# Reshaping an antibody Fv against a DUF2769 protein

The target is a DUF2769 domain-containing protein from Methanomicrobiales.

Target sequence: MFESGKPPAVEITDENKEICRKYCTICQNYKKHDLGRNEPKELFCGCGASSAQNMKEIGCFCPACPLFTKYHLRGGYYCVRR

Starting Fv, numbered sequentially along each chain: VH: QVQLVQSGAEVKKPGASVKVSCKASGYTSDYYADHWVRQAPGQGLEWMGYIMSLLGYTKYNEKFKGKATMTSDTSASTAYMELSSLRSDDTAVYYCARSDDLSDYDLYYWGQGTTVTVSS VL: DIVMTQSPSTLSASVGDRVTITCKASQSINQYAAWYQQKPGKAPKLLISDTDKLQSGVPSRFSGSGSGTEFTLTISSLQPDDFATYFCQQNKKEPVTFGQGTKLEIK

The predicted pose of the binder on its target:
Amino acid sequence: MFESGKPPAVEITDENKEICRKYCTICQNYKKHDLGRNEPKELFCGCGASSAQNMKEIGCFCPACPLFTKYHLRGGYYCVRR
Amino acid sequence: QVQLVQSGAEVKKPGASVKVSCKASGYTSDYYADHWVRQAPGQGLEWMGYIMSLLGYTKYNEKFKGKATMTSDTSASTAYMELSSLRSDDTAVYYCARSDDLSDYDLYYWGQGTTVTVSS
Amino acid sequence: DIVMTQSPSTLSASVGDRVTITCKASQSINQYAAWYQQKPGKAPKLLISDTDKLQSGVPSRFSGSGSGTEFTLTISSLQPDDFATYFCQQNKKEPVTFGQGTKLEIK
């Protein structure tokens, strides 16, 4: 019996990166922690959490991002290392 | 320089609803959240949630889900908070507040408060 | 939810005194504590953000310190304008929470 209903992994494409640049760059954590100067720089829901430290878990924009619906993501805060 | 001006005091009976408005004026960036904070008589501050009208996104404190509904009219620079099925323990001052434009969620700008009194 | 616990609940002091108000978080909030002043019938006023960053227009006699779970607000020499209620706030994690308040009264 194969487990079904798992959302697909977010594809690392130029299209998805462009969407990410419109939504993540205005996000509180992105600006406050200068995430563009860390790795990964963008598309955290596909590339994994940023290397930045001491980030907040408040005011996440992920639920408003088109990738959230497209890939059936849950929770948010993909930029935050846990 | 942002100013937040709220609608006037309201007296309601239990079971009714009330809609409080918060009109913003002055310079601001496109990136803001309008927060609502409640203070019952002689009590501390309770965060109710926020609305990010630019993104159409609302986040509620679980305590107030089903009680509060936050909306906005961006063309009028006005945020709204509606309380439903009012009870006497909903009597409080309700503040709107706005963070600075770059997302610290420290509440820099506050409305004057709207007193909602729920009594029989 | 992160609980913010202030002490003392009420503080009596005289003009010229140095006072300290403390706030404890139920889990680490890193440096993400803020302090507000509220006078009767008025909205709260932000004094300090990110533990120790004094807001524009706030007198330099106000200062903040701490990290992790313990934070303090200090007024180095009380002025008559400082008698008010003070609240700490964490904004590290939703839901945003406030301390219960400390009322600073004239002795």

All structures and binding effects here are computed, and none has been tested experimentally.

## The light-chain loops and their heavy-chain partners

Problem 1. Would heavy p.Tyr50Ile with light p.Tyr32Trp and p.Lys92Trp bind less well than the start?

Solution. Yes, far less well, by prediction. The variant cannot be placed reliably, so its contacts are unknown. Losing light Tyr32's hydrogen bonds to target His33 and Asn54 may contribute.

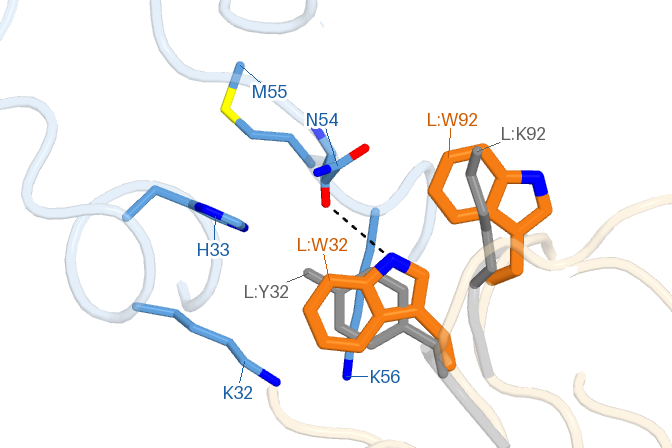
Light p.Tyr32Trp and p.Lys92Trp near target His33, Asn54 and Lys56, with old side chains gray, new ones orange and target residues blue. Each close-up shows one of several predicted models, with close polar atoms joined by dashes; the text counts only contacts that most of the models share.

Problem 2. Is the light p.Asn91Asp variant going to bind worse?

Solution. No, predicted binding is about equal, and Asn91 stays. A hydrogen bond to target Lys56 becomes a salt bridge, but losses elsewhere, including heavy Asp104's backbone bond to that lysine, may offset it.

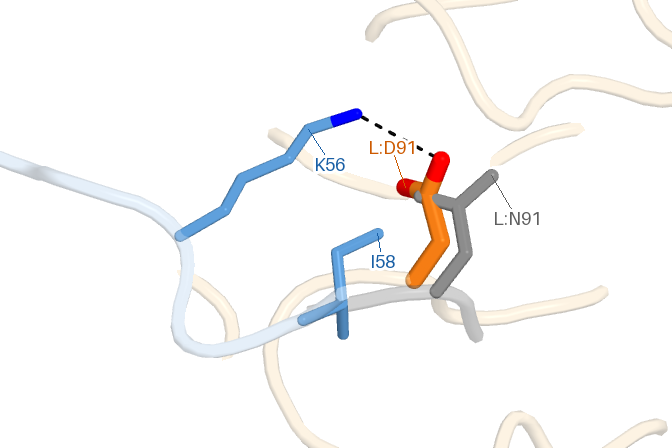
Light p.Asn91Asp beside target Lys56 and Ile58.

Problem 3. What does light p.Asn30Tyr do to binding?

Solution. It enhances predicted binding and is kept. Tyrosine gives up a hydrogen bond to target Asn54 but still rests against it, while light Lys92 gains a salt bridge to target Glu57. A broad ring may suit this spot better than a small amide.

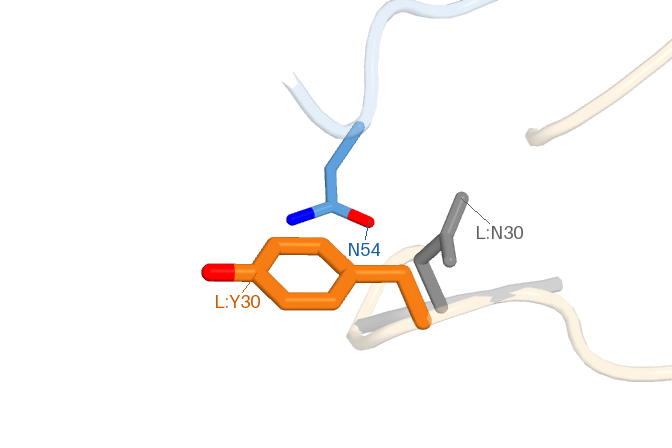
Light p.Asn30Tyr beside target Asn54.

Problem 4. Does heavy p.Tyr105Phe with light p.Asn91Asp and p.Lys92Gln reduce affinity relative to the best design so far?

Solution. No, predicted affinity increases, and all three carry forward. Heavy Phe105 covers target Gln28, Ile58 and Gly59 without needing a hydroxyl. Light Asp91 pairs with target Lys56, while light Gln92 loses the salt bridge to target Glu57 but keeps their backbone bond. No single change can take the credit.

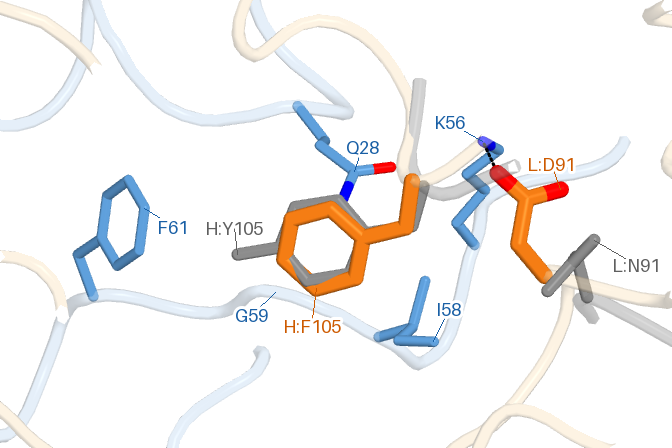
Heavy p.Tyr105Phe and light p.Asn91Asp among target Gln28, Lys56, Ile58 and Gly59.

## CDR-H3 and the neighboring light loops

Problem 5. True or false: heavy p.Ser103Thr with light p.Glu94Arg alters binding very little?

Solution. False; predicted binding deteriorates sharply, with no dependable placement. Light Glu94 hydrogen-bonds to target Tyr77 and the Gly59 backbone, a setting that may reject a long, positive arginine, though the threonine could also matter.

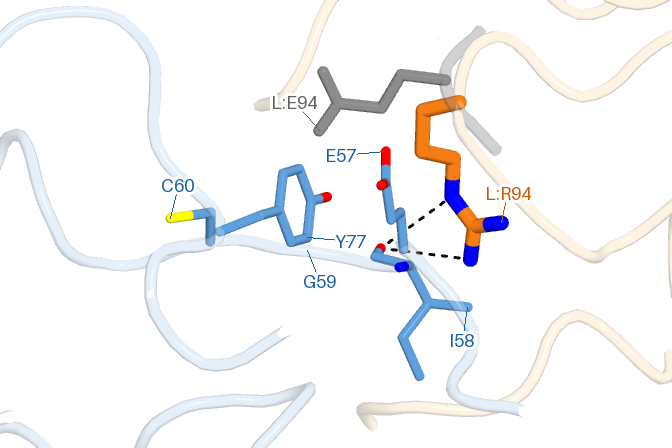
Light p.Glu94Arg near target Glu57, Gly59 and Tyr77.

Problem 6. Would heavy p.Ser103Thr and p.Phe105Tyr with light p.Tyr30Asn bind less well than the best design so far?

Solution. Yes, far less well in the model. Heavy Thr103 and Tyr105 add contacts with target Gln28, but heavy Tyr50 and Leu55 leave target Phe61 and Tyr23, respectively. Undoing step 3 probably contributes too.

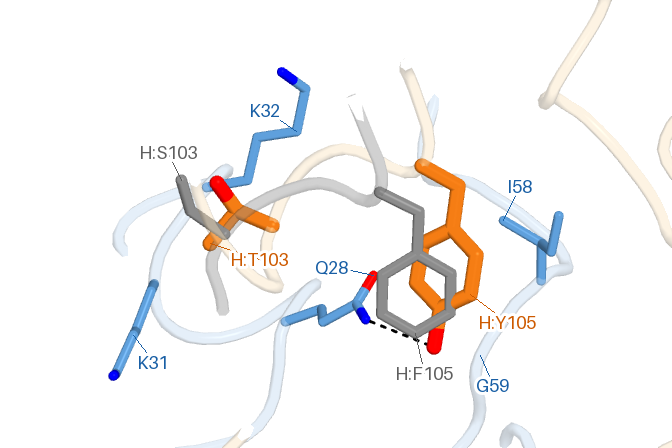
Heavy p.Phe105Tyr and p.Ser103Thr near target Gln28, Lys31 and Ile58.

Problem 7. Is the heavy p.Ser103Gln variant going to bind worse?

Solution. Yes, it is predicted to. Glutamine stays against target Lys31 and adds a hydrogen bond to the target Lys32 backbone, yet heavy Tyr50 loses target Phe61. A longer side chain may shift how the heavy chain sits.

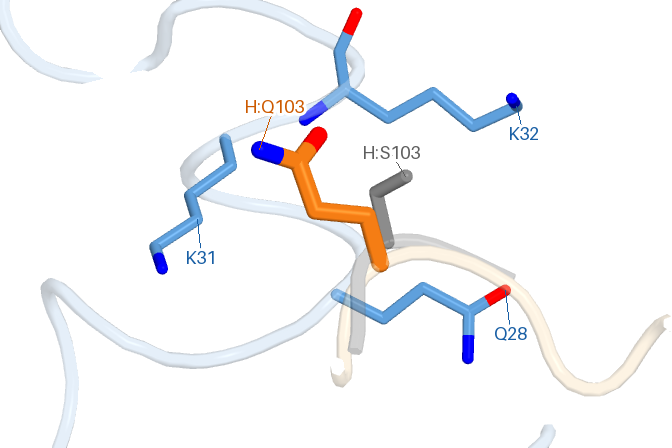
Heavy p.Ser103Gln beside target Gln28, Lys31 and Lys32.

Problem 8. What does heavy p.Phe105Val with light p.Asp91Thr do to binding?

Solution. The pair impairs predicted binding. Valine reaches target Ile58 but misses Gln28 and Gly59, and threonine offers target Lys56 a hydrogen bond instead of a salt bridge. Either the smaller surface or the missing charge could be responsible.

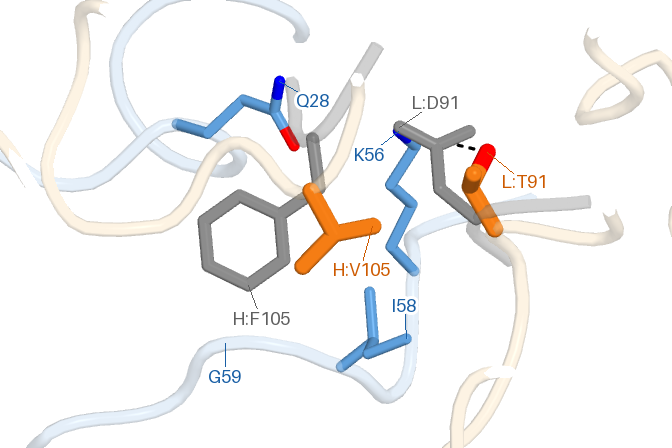
Heavy p.Phe105Val and light p.Asp91Thr among target Gln28, Lys56 and Ile58.

Problem 9. Does light p.Gln92Phe reduce affinity?

Solution. Yes, computed affinity decreases. The backbone bond to target Glu57 survives and the ring meets target Lys56, but several heavy-chain contacts with target Phe61 and Tyr23 disappear. Bulk here may tilt the Fv away from that aromatic patch.

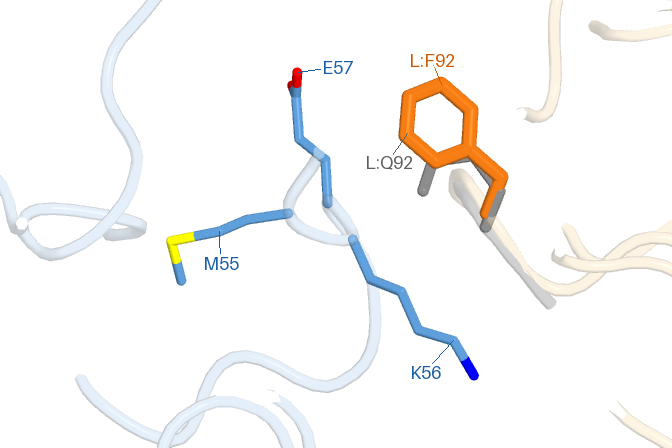
Light p.Gln92Phe beside target Met55, Lys56 and Glu57.

Problem 10. True or false: heavy p.Ser103Ile with light p.Tyr32Ile makes little difference to binding?

Solution. False; modeled binding deteriorates greatly. Heavy Ile103 trades target Lys31 for Cys27, Gln28 and Phe61, possibly crowding its neighbors. Light Ile32 touches only target Lys56 and cannot supply tyrosine's side-chain hydrogen bonds.

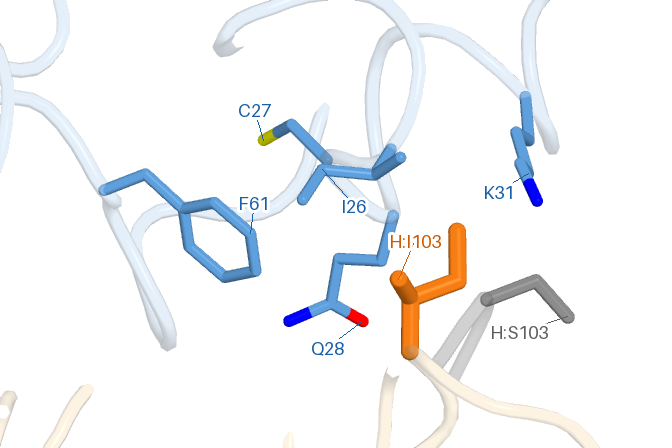
Heavy p.Ser103Ile near target Cys27, Gln28, Lys31 and Phe61.

## Around the target loop from Asn54 to Phe61

Problem 11. Would light p.Gln31Leu with light p.Lys93Arg bind less well than the best design so far?

Solution. Yes, weaker binding is predicted. Arginine adds a salt bridge to target Glu57, while leucine loses glutamine's glancing contact with target Asn54. Heavy Tyr50 and Leu55 again part from target Phe61 and Tyr23, which may outweigh the new charge pair.

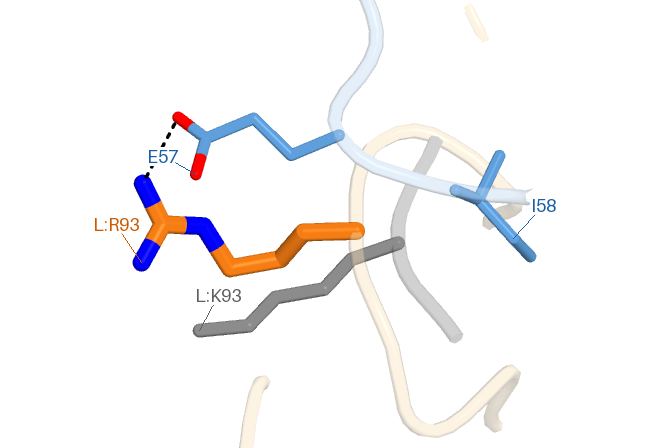
Light p.Lys93Arg beside target Glu57 and Ile58.

Problem 12. Is the light p.Tyr32Gln variant going to bind worse?

Solution. Yes, worse in the model. Glutamine keeps contact with target Lys56 but loses the packing against target Lys32 and the hydrogen bonds to His33 and the Asn54 backbone. Polarity alone apparently cannot replace a rigid ring tipped with a hydroxyl.

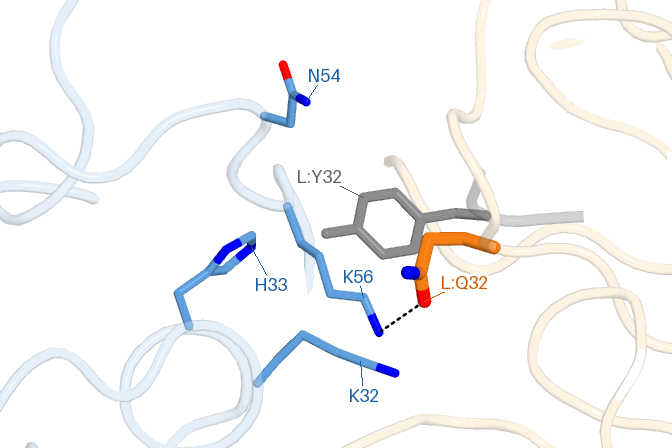
Light p.Tyr32Gln among target Lys32, His33, Asn54 and Lys56.

Problem 13. What does heavy p.Ala33Pro with light p.Glu94Asp do to binding?

Solution. The pair enhances predicted binding, and both are kept. Proline grazes target Phe61, whereas alanine has no lasting contact. The shorter aspartate holds target Glu57 and Ile58 but drops the hydrogen bonds to Gly59 and Tyr77. Heavy Ser103 gains contact with target Lys32 and a backbone bond to Lys56, so the benefit may be indirect.

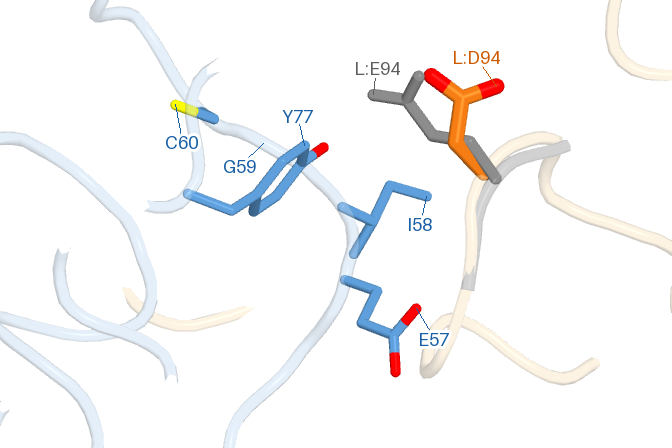
Light p.Glu94Asp near target Glu57, Ile58, Gly59 and Tyr77.

Problem 14. Does light p.Val96Pro reduce affinity?

Solution. Yes, predicted affinity falls steeply. Proline sits more snugly against target Ile58, but hydrogen bonds from heavy Ser103 to target Lys56 and light Tyr32 to target His33 vanish. Its constrained backbone may disturb the surrounding loops.

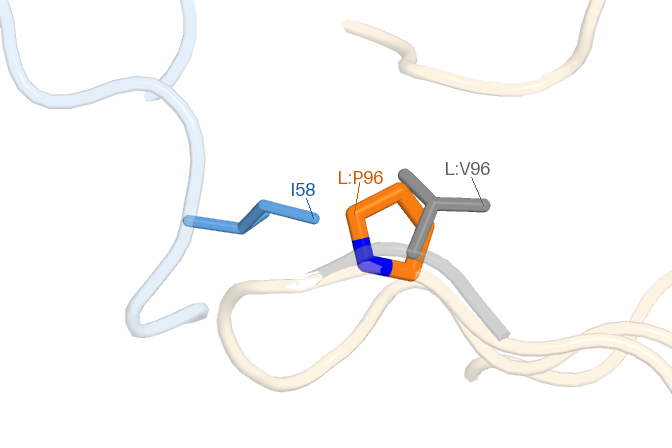
Light p.Val96Pro beside target Ile58.

## Around target Lys31, Lys32 and Asn54

Problem 15. True or false: heavy p.Leu102Asn with light p.Asp50Gln hardly affects binding?

Solution. False; predicted binding is far worse. Asparagine exchanges packing against target Lys31 for a backbone bond to Gln28, and neutral glutamine forfeits the salt bridge to target Lys32. Either loss may loosen the hold on this helix.

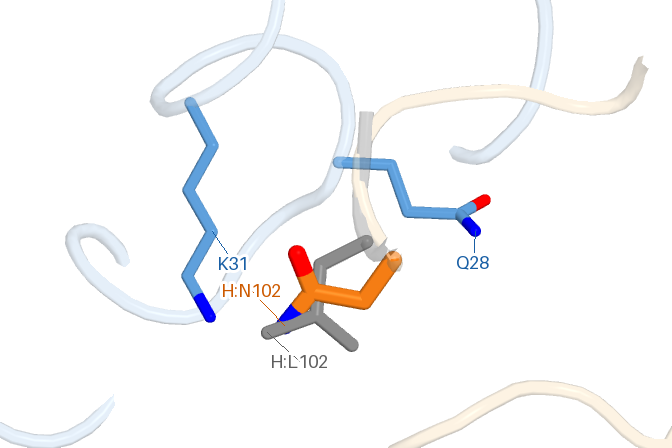
Heavy p.Leu102Asn beside target Gln28 and Lys31.

Problem 16. Would heavy p.Tyr57Arg and p.Ser103Arg with light p.Tyr30Arg bind less well than the best design so far?

Solution. Yes, far less well by prediction, and no reliable complex emerges. The changes remove heavy Tyr57's ring from target Phe61, Pro63 and Ala64, and add positive charge near target lysines, where repulsion is plausible.

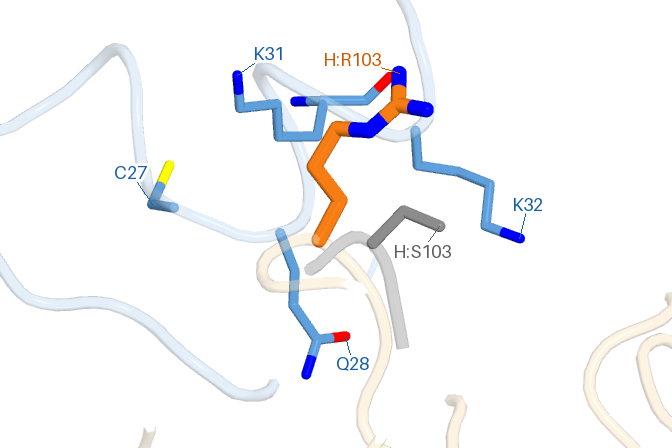
Heavy p.Ser103Arg laid onto the earlier design's pose, near target Gln28, Lys31 and Lys32.

Problem 17. Is the variant with light p.Tyr30Arg, p.Asp50Pro and p.Pro95Tyr going to bind worse?

Solution. Yes, far worse binding is expected. Its placement is too uncertain for contacts to explain this. Possible causes include losing the ring beside target Asn54, losing the acid opposite target Lys32, and reshaping loops by adding or removing proline.

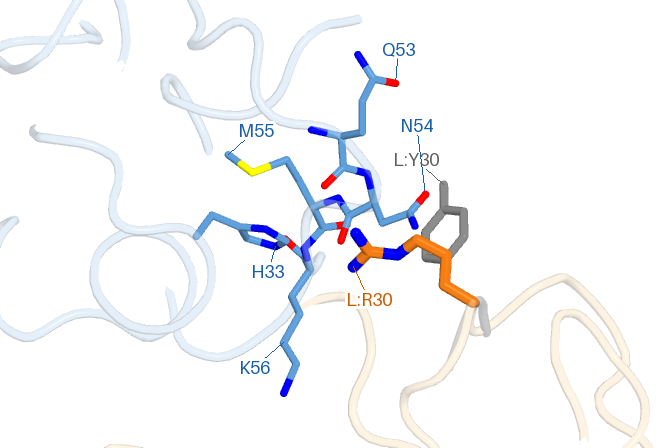
Light p.Tyr30Arg laid onto the earlier design's pose, near target His33, Asn54 and Lys56.

## The whole interface

The best design comes from step 13 and is predicted to bind far better than the start, with moderate confidence in its interface. It carries heavy p.Ala33Pro and p.Tyr105Phe, plus light p.Asn30Tyr, p.Asn91Asp, p.Lys92Gln and p.Glu94Asp.

Final sequence: VH: QVQLVQSGAEVKKPGASVKVSCKASGYTSDYYPDHWVRQAPGQGLEWMGYIMSLLGYTKYNEKFKGKATMTSDTSASTAYMELSSLRSDDTAVYYCARSDDLSDFDLYYWGQGTTVTVSS VL: DIVMTQSPSTLSASVGDRVTITCKASQSIYQYAAWYQQKPGKAPKLLISDTDKLQSGVPSRFSGSGSGTEFTLTISSLQPDDFATYFCQQDQKDPVTFGQGTKLEIK

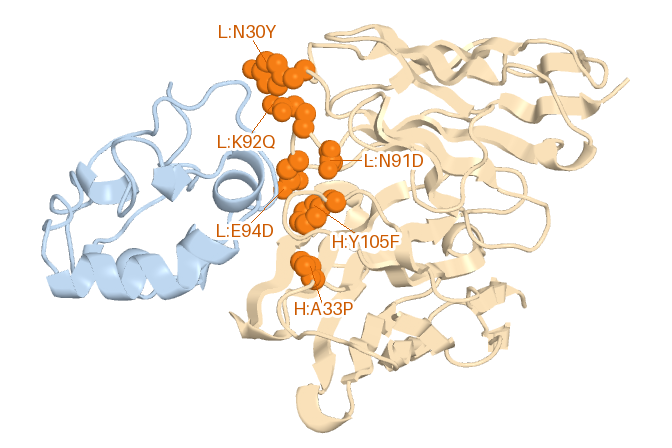
The final complex, with the target pale blue, the binder pale orange and side chains that differ from the start as orange spheres.

The predictions favor aromatic rings supported by well-placed acids. Tyrosines at light 30 and 32 meet target Asn54, the latter also bonding to His33, while heavy Phe105 spans target Gln28, Ile58 and Gly59. Heavy Tyr50, Met52, Leu55 and Tyr57 surround target Phe61, and heavy Leu102 lies against target Lys31. Light Asp50 and Asp91 pair with target Lys32 and Lys56, although introducing Asp91 alone makes little difference. The backbones of light Gln92 and Asp94 hold target Glu57.

They also favor keeping a small serine at heavy 103 and avoiding aromatic bulk at light 92 or proline at light 96. Added arginines fare poorly, though they appear only alongside other changes. A new local contact often fails to improve predicted binding when contacts elsewhere are lost.